# Reshaping a nanobody against an Acidobacteriaceae helix-turn-helix domain protein

The target was a helix-turn-helix domain protein from Acidobacteriaceae: MNLSSVGIPSNTNGQDASVNQSYSLPRDISSRFGRRLRELRQSRNLTQLAMAEQFGIDRSFISDVECGRKSISLPTLEVMALGFKLSLSDILRGI

The starting binder was a 113-residue nanobody: DVQLQASGGGSVQAGGSLRLSCVASQNISDFLALGWYRQVPGSQRERVALINIASAKYAGSVEGRFTISRDNAKNSIYLQMNNLKPEDSAVYYCRAANLRIYWGQGTQVTVSS

The predicted pose of the binder on its target:
Amino acid sequence: MNLSSVGIPSNTNGQDASVNQSYSLPRDISSRFGRRLRELRQSRNLTQLAMAEQFGIDRSFISDVECGRKSISLPTLEVMALGFKLSLSDILRGI
Amino acid sequence: DVQLQASGGGSVQAGGSLRLSCVASQNISDFLALGWYRQVPGSQRERVALINIASAKYAGSVEGRFTISRDNAKNSIYLQMNNLKPEDSAVYYCRAANLRIYWGQGTQVTVSS
């Protein structure tokens, strides 16, 4: 993925007081997946510890991913999809 | 209910090797996580090795010396233990997990110096 063309925020003073701006940038993908993961886990009444024990994933990693602090590899995503009994497309729904 | 039968323990001199086996009563492909734990009397059971479809992970004290593997055709999980040390002496338990956690009976490993 070529992300070098993404603008660098070098000027925090770019807003004009005469312009009524109310939109913000979308959340990054790590934050969006983290929210999806938390929702999936909570909908199955799983604590982070229970999920860790059942899926074979460190609890601290689950916490970091849910908070958007860490990204996830495709093999780990597949473990989660299998554990939630979802396809890869379904686990990523809405993000 | 799931039954796990661990075997392969025994006595060995330091530097030796042992291979633990654990046979499950149902297809091990039905589990998300498979692992080996150990316990010394008076201590908590500690994780030694864990495997899922993404990776195998090891306790720092055994990394490079122990290898977890699985054989779906034989419904078996293995722990190859090389370069054994006296501090590896413990009762070893296999564990399988999906919605529930299942434990095998222990198998004793004793490493003499």

The site combined a hydrophobic patch of target residues (Phe55, Pro75, Val79, Leu82, Gly83), accessible backbone from Glu53 to Gly56, and several charged side chains. Initially, binder Leu32 in CDR1 and Ile53 and Ala54 in CDR2 covered the patch. Binder Asn52 and Arg95 hydrogen-bonded to the backbone stretch, while framework Arg47 formed a salt bridge with target Asp58.

All structures and binding outcomes here came from computation, not experiment. Each variant was made from the best binder so far, called the reference, and compared with it. Numbering is sequential along each chain rather than by antibody convention.

## Ala97 to Ser and Asn98 to Gly

Changing Ala97 to Ser and Asn98 to Gly in CDR3 improved predicted binding, and both substitutions were kept. Ala97 had only grazed target Glu53 and Gln54, whereas serine hydrogen-bonded to the backbone of both and packed against Gln54. Position 98 stayed peripheral. The new hydroxyl plausibly helped, though neither substitution was tested alone.

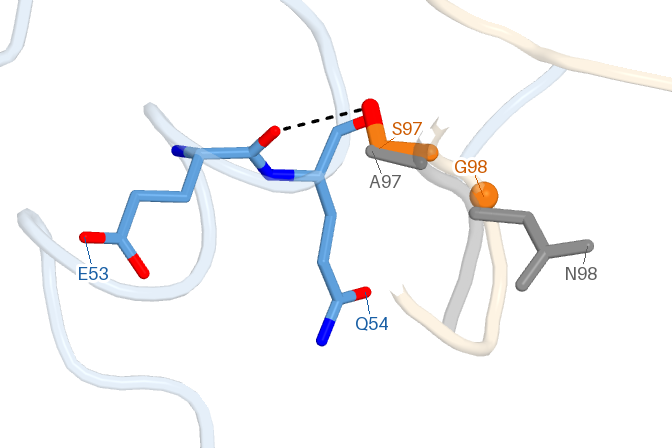
Ala97 to Ser and Asn98 to Gly, with old side chains gray, new ones orange, and target Glu53 and Gln54 blue. Each close-up shows one of several predicted models, with close polar atoms joined by dashes; a bond that most other predictions lack is treated as absent in the text.

## Leu99 to Ser

With Leu99 changed to Ser, predicted affinity rose, giving a new reference. This CDR3 leucine had rested against target Lys85, while serine merely brushed target Gln54. The contacts did not explain the gain.

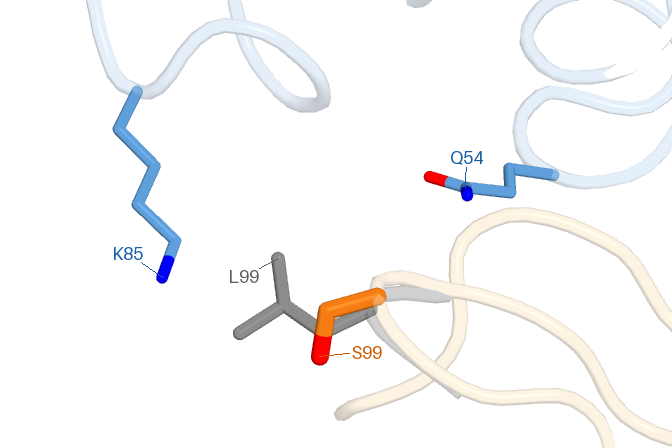
Leu99 to Ser, with target Gln54 and Lys85.

## Ser99 to Gly

The effect of Ser99 to Gly was to reduce predicted binding, so serine stayed. Both residues scarcely reached target Gln54, but binder Leu32 lost its packing there and binder Lys57 lost a salt bridge to target Asp58. A second consecutive glycine may have loosened CDR3.

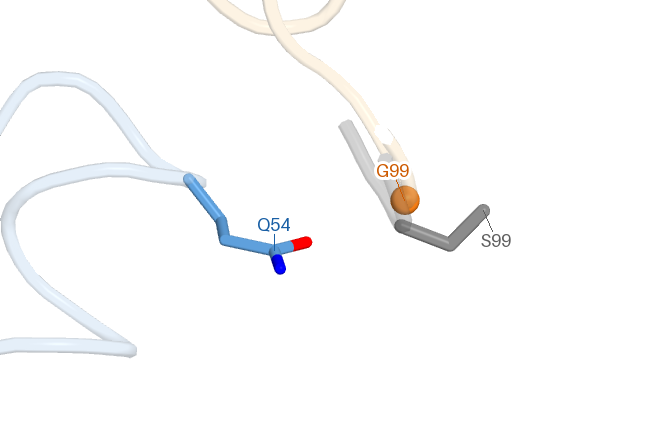
Ser99 to Gly, beside target Gln54.

## Ile53 to Arg and Ser55 to Gly

The binder bearing Ile53 to Arg and Ser55 to Gly in CDR2 was predicted to outperform the reference, and replaced it. Isoleucine had packed against target Glu78 and Val79. Arginine formed a salt bridge with Glu78 and lay against target Leu82, as suits a charge on a long aliphatic stem. Binder position 55 made no lasting contact either way, though its contribution was not isolated.

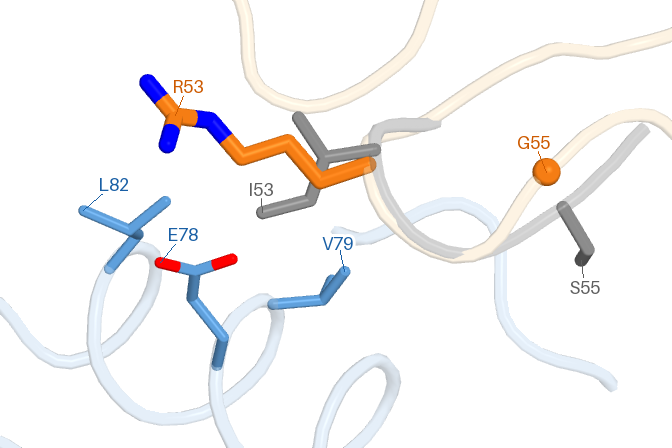
Ile53 to Arg and Ser55 to Gly, with target Glu78, Val79 and Leu82.

## Leu32 to Phe

Bearing Leu32 to Phe, the binder was predicted to bind far less strongly. Leucine had fitted against target Phe55, Leu82 and Gly83, but the variant could not be placed reliably. The rigid ring was probably too bulky for that space.

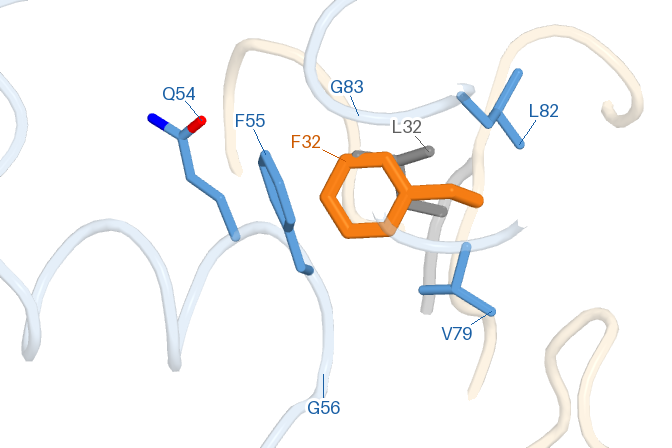
Leu32 to Phe, among target residues including Phe55, Leu82 and Gly83.

## Leu32 to Asp and Ile101 to Leu

Consider Leu32 to Asp with Ile101 to Leu: predicted affinity dropped steeply, and no dependable binding geometry emerged. Burying a carboxylate in the hydrophobic patch would be costly, whereas Ile101 in CDR3 had only skimmed target Glu53. Aspartate was the likelier cause, although the pairing left that unproven.

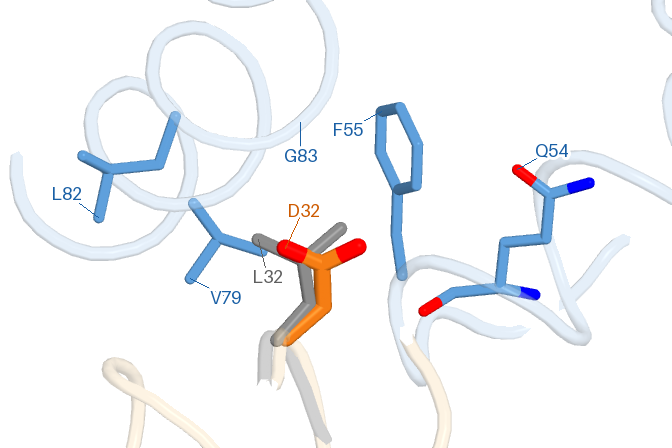
Leu32 to Asp, laid onto the earlier design's pose, near target Phe55, Val79 and Leu82.

## Arg53 to Ile and Gly98 to Asp

Arg53 to Ile with Gly98 to Asp was computed to be about equivalent to the reference, and was not kept. Isoleucine traded the salt bridge for packing against target Glu78, Val79 and Leu82, while Asp98 hardly reached target Gln54. Gains elsewhere, including a backbone hydrogen bond from binder Ser99 to Gln54, may have offset the lost charge pair.

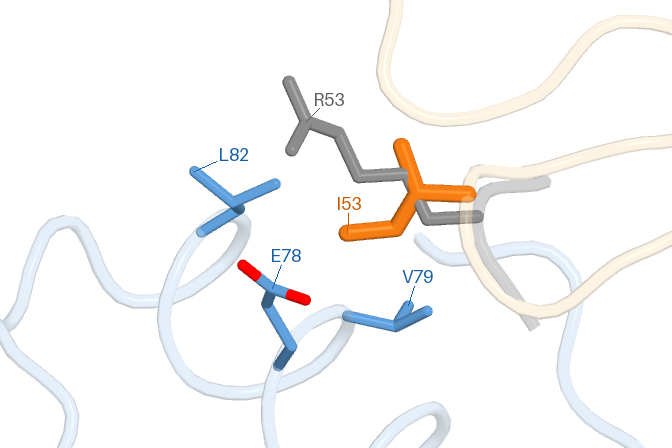
Arg53 to Ile, with target Glu78, Val79 and Leu82.

## Asn52 to Met

When Asn52 was changed to Met, predicted affinity fell sharply. This CDR2 asparagine had hydrogen-bonded to the backbone of target Phe55 and Gly56 and packed against Val79. Methionine's side chain cannot donate such bonds, which probably explains why the variant found no convincing pose.

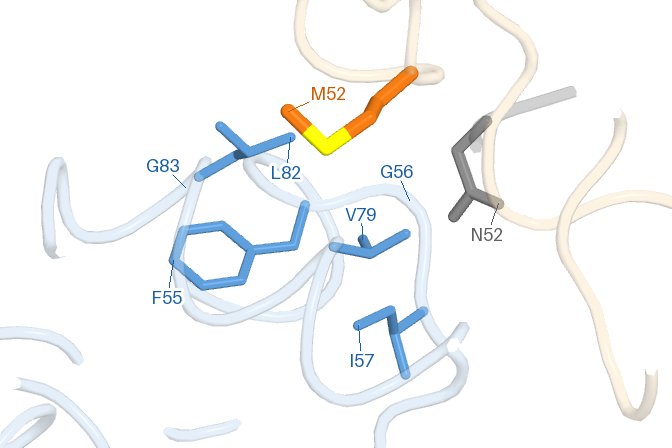
Asn52 to Met, with target residues including Phe55, Gly56 and Val79.

## Arg53 to Asp and Ser99 to His

What Arg53 to Asp and Ser99 to His did was greatly reduce predicted binding, leaving the binder's placement uncertain. Aspartate could repel target Glu78, arginine's former partner. An effect of histidine, replacing a serine that just reached target Gln54, could not be excluded.

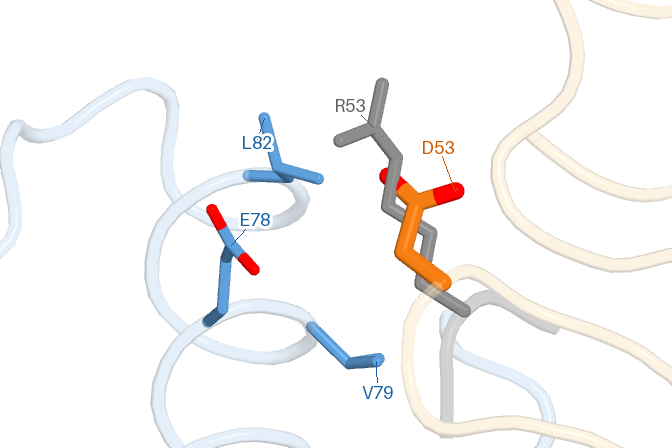
Arg53 to Asp, with target Glu78, Val79 and Leu82.

## Ala54 to Trp and Lys57 to Tyr

The binder carrying Ala54 to Trp and Lys57 to Tyr fell far short of the reference in the predictions, with no trustworthy pose. In CDR2, Ala54 had sat against target Pro75, and Lys57 had lightly touched target Asp58. Crowding by the indole, loss of the positive charge, or both may have been responsible.

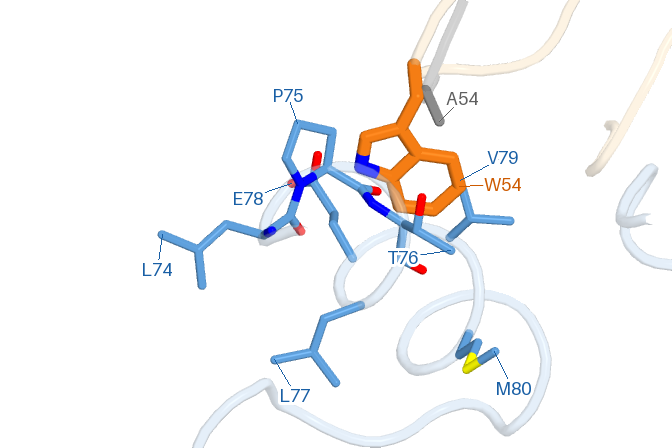
Ala54 to Trp, laid onto the earlier design's pose, beside target Leu74 through Met80.

## Arg53 to Phe and Ser97 to Thr

With Arg53 to Phe and Ser97 to Thr, the binder was expected to bind much more weakly, and its position was unresolved. Phenylalanine could not preserve the salt bridge to target Glu78, and threonine's extra methyl might have disturbed the hydrogen bonds to target Glu53 and Gln54. The two effects were not separated.

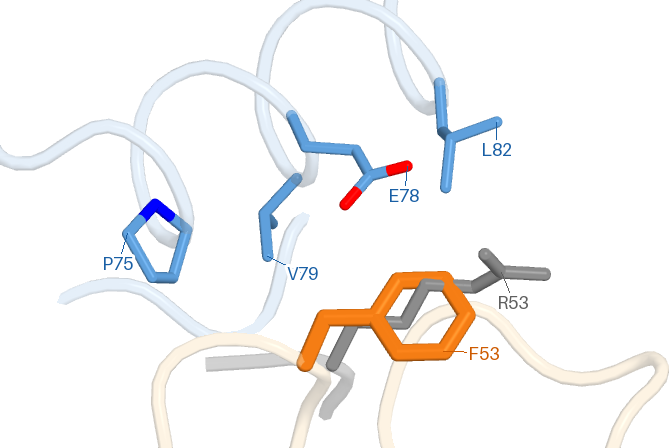
Arg53 to Phe, with target Pro75, Glu78, Val79 and Leu82.

## Leu32 to Ala and Gly98 to Asp

Take Leu32 to Ala together with Gly98 to Asp: predicted affinity was raised, and this variant became the reference. Alanine still packed against target Phe55 and Leu82 but no longer against Gly83. Asp98 now lay against target Gly83 and Lys85, formed a salt bridge with Lys85, and made a backbone hydrogen bond to target Gln54.

The wider interface shifted too. Binder Ala33 met target Phe55, and framework Tyr37 and Arg47 gained hydrogen bonds to target Glu53. In exchange, Arg47 released target Asp58, and binder Ser97 lost its bond to Glu53. Since Asp98 had made little contact in the earlier variant with Leu32 and Ile53, the smaller alanine may have allowed CDR3 to settle in.

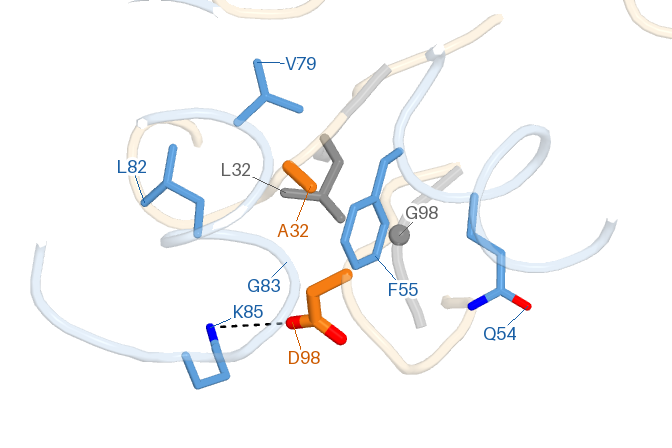
Leu32 to Ala and Gly98 to Asp, with target residues including Gln54, Phe55, Leu82 and Lys85.

## Ile101 to Phe

Against the new reference, Ile101 to Phe was predicted to be worse. Isoleucine had packed against target Gln54, and the ring added target Glu53. However, binder Asp98 and Ser99 lost hydrogen bonds to target Gln54 and Gly83, respectively, suggesting that the extra bulk displaced the loop.

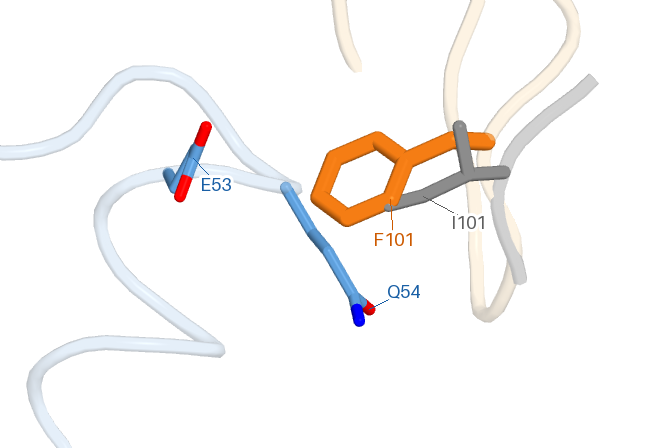
Ile101 to Phe, with target Glu53 and Gln54.

## Ala33 to Asp

On changing Ala33 to Asp in CDR1, modelled affinity plunged and no reliable complex emerged. The alanine methyl had rested on target Phe55, where a carboxylate would probably shed water without finding a compensating partner.

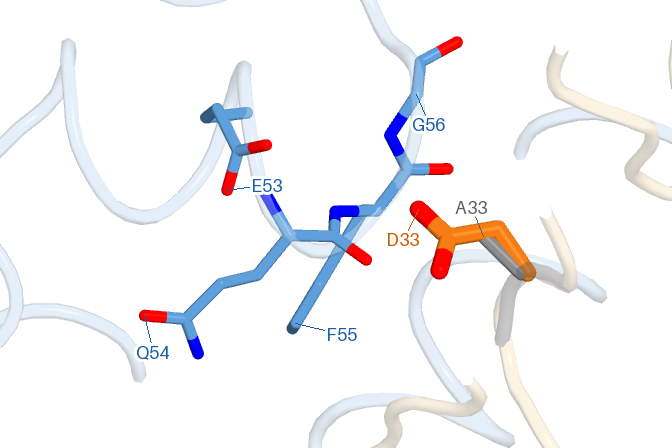
Ala33 to Asp, laid onto the earlier design's pose, beside target Glu53 through Gly56.

## Arg95 to Glu

The effect of Arg95 to Glu was a large reduction in predicted binding. This CDR3 arginine had held target Glu53 through both a salt bridge and a hydrogen bond to its backbone. Glutamate, presumably repelled, made no steady contact, and binder Tyr37, Asp98 and Ser99 lost hydrogen bonds as well.

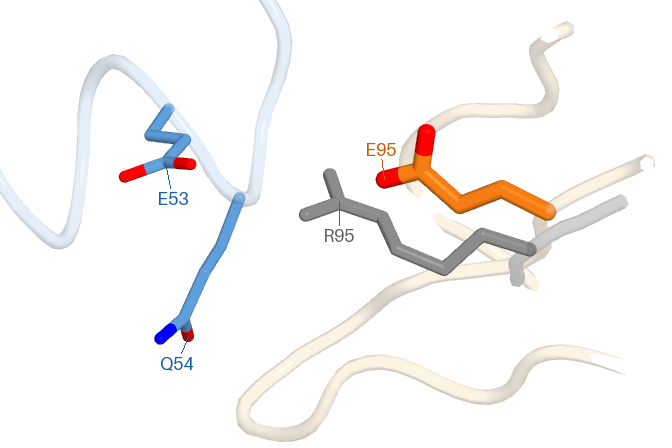
Arg95 to Glu, with target Glu53 and Gln54.

## Arg53 to Phe and Ser99 to Tyr

The binder bearing Arg53 to Phe and Ser99 to Tyr was predicted to perform much like the reference, which was retained. Phe53 packed against target Glu78 and Leu82 without the salt bridge. Tyr99 kept serine's main-chain hydrogen bonds and added packing against target Arg44, Leu46, Phe84 and Lys85, but binder Arg100 came close to the like-charged Lys85. Gains and losses may have cancelled.

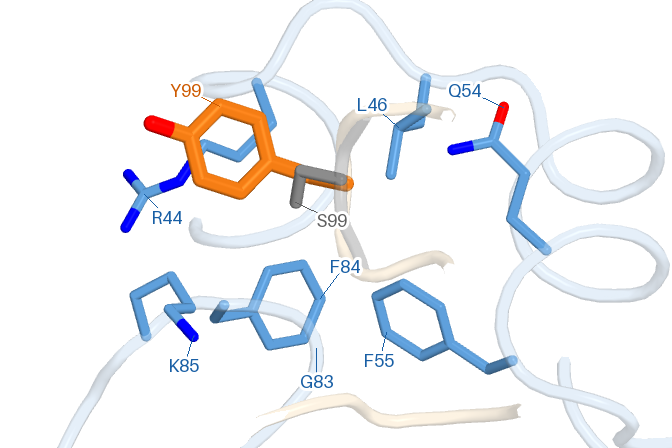
Ser99 to Tyr, with target residues including Arg44, Leu46, Phe84 and Lys85.

## Ser29 to Tyr and Asp30 to Lys

Carrying Ser29 to Tyr and Asp30 to Lys, the binder had essentially unchanged predicted affinity, and the pair was not adopted. Both CDR1 positions made only glancing contact around target Leu82 before and after, consistent with a place on the rim.

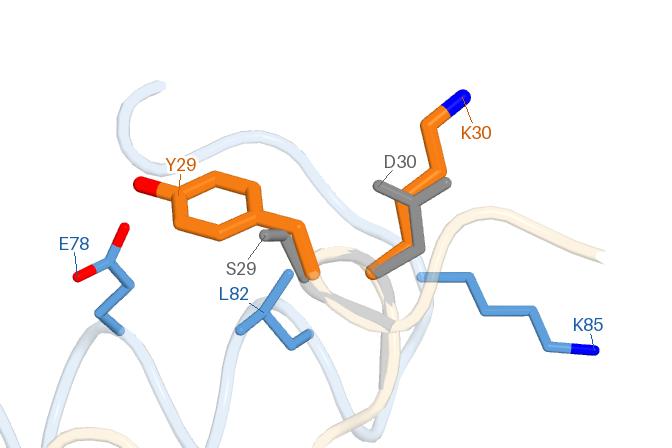
Ser29 to Tyr and Asp30 to Lys, with target Glu78, Leu82 and Lys85.

## Arg95 to Lys and Ser97 to Asp

Consider Arg95 to Lys with Ser97 to Asp: computed affinity was greatly lowered, and the binder could not be positioned with confidence. Lysine retained the charge but lacked arginine's reach and hydrogen-bonding geometry toward target Glu53. Aspartate removed the hydroxyl that bonded to target Gln54 and added an acid near Glu53. Either might have sufficed.

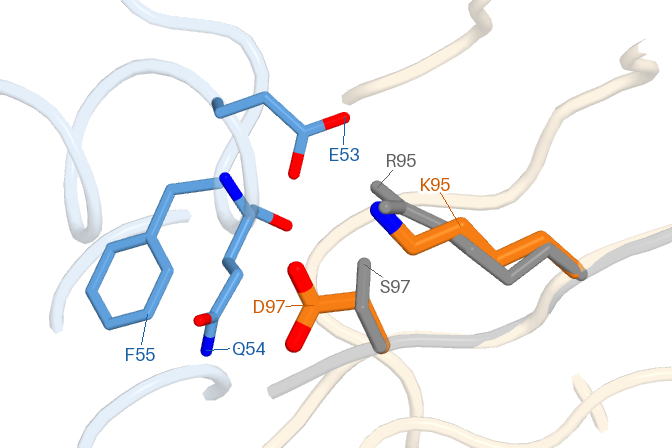
Arg95 to Lys and Ser97 to Asp, laid onto the earlier design's pose, with target Glu53, Gln54 and Phe55.

## Ala33 to Trp

Ala33 to Trp came out far worse than the reference in predicted binding. Tryptophan kept contact with target Phe55, reached Gly56, and hydrogen-bonded to the backbone of Glu53 and Gln54. Yet binder Ala32 lost target Leu82, and binder Tyr37 and Arg47 lost their hydrogen bonds to Glu53. The indole apparently made its contacts at the expense of the surrounding fit.

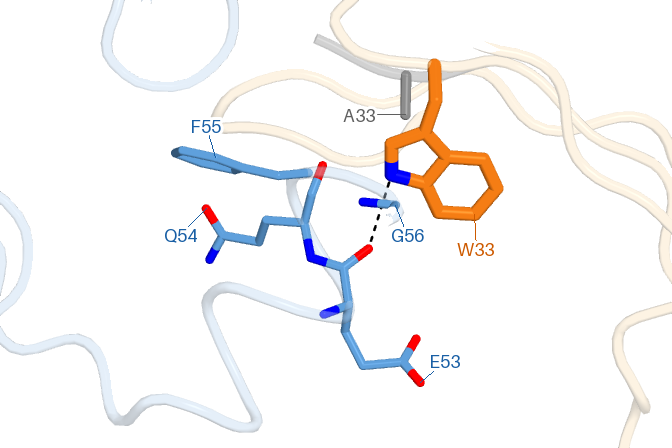
Ala33 to Trp, beside target Glu53 through Gly56.

## The best design and what the target wants

The best design carried Leu32 to Ala, Ile53 to Arg, Ser55 to Gly, Ala97 to Ser, Asn98 to Asp and Leu99 to Ser. It was predicted to bind far better than the starting nanobody, with a confidently modelled interface.

Its sequence was: DVQLQASGGGSVQAGGSLRLSCVASQNISDFAALGWYRQVPGSQRERVALINRAGAKYAGSVEGRFTISRDNAKNSIYLQMNNLKPEDSAVYYCRASDSRIYWGQGTQVTVSS

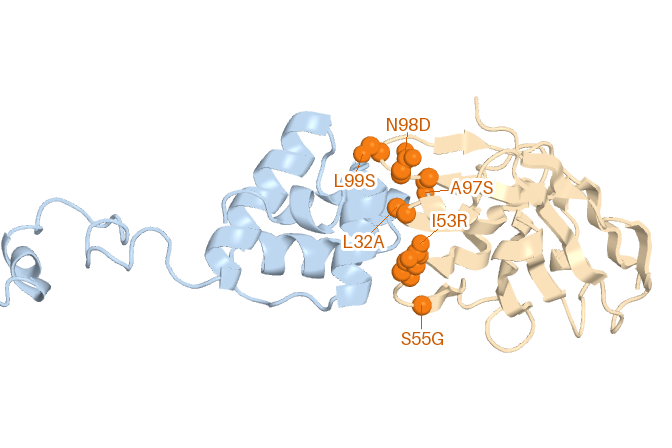
The final complex, with the target pale blue, the binder pale orange, and side chains that differ from the start as orange spheres.

The predictions favored a binder that hydrogen-bonds along the target backbone from Glu53 to Gly56, using compact polar side chains such as Asn52 and Ser97. Around these they favored complementary charges: binder Arg95 and Arg47 against target Glu53, supported by binder Tyr37, then Lys57 against target Asp58, Arg53 against target Glu78, and Asp98 against target Lys85. Binder position 53 also accepted isoleucine or phenylalanine in some combinations. At position 99, serine did better than leucine or glycine, and tyrosine was tolerated alongside Phe53.

Over target Phe55, the predictions favored small nonpolar residues at binder positions 32 and 33, with Ala32 tested only alongside Asp98. They argued against aromatic bulk at 32, 33 or 101, acids facing the hydrophobic patch or target Glu53, and loss of the Asn52 amide. Extra contacts from a larger side chain brought no predicted benefit when the surrounding hydrogen bonds were lost.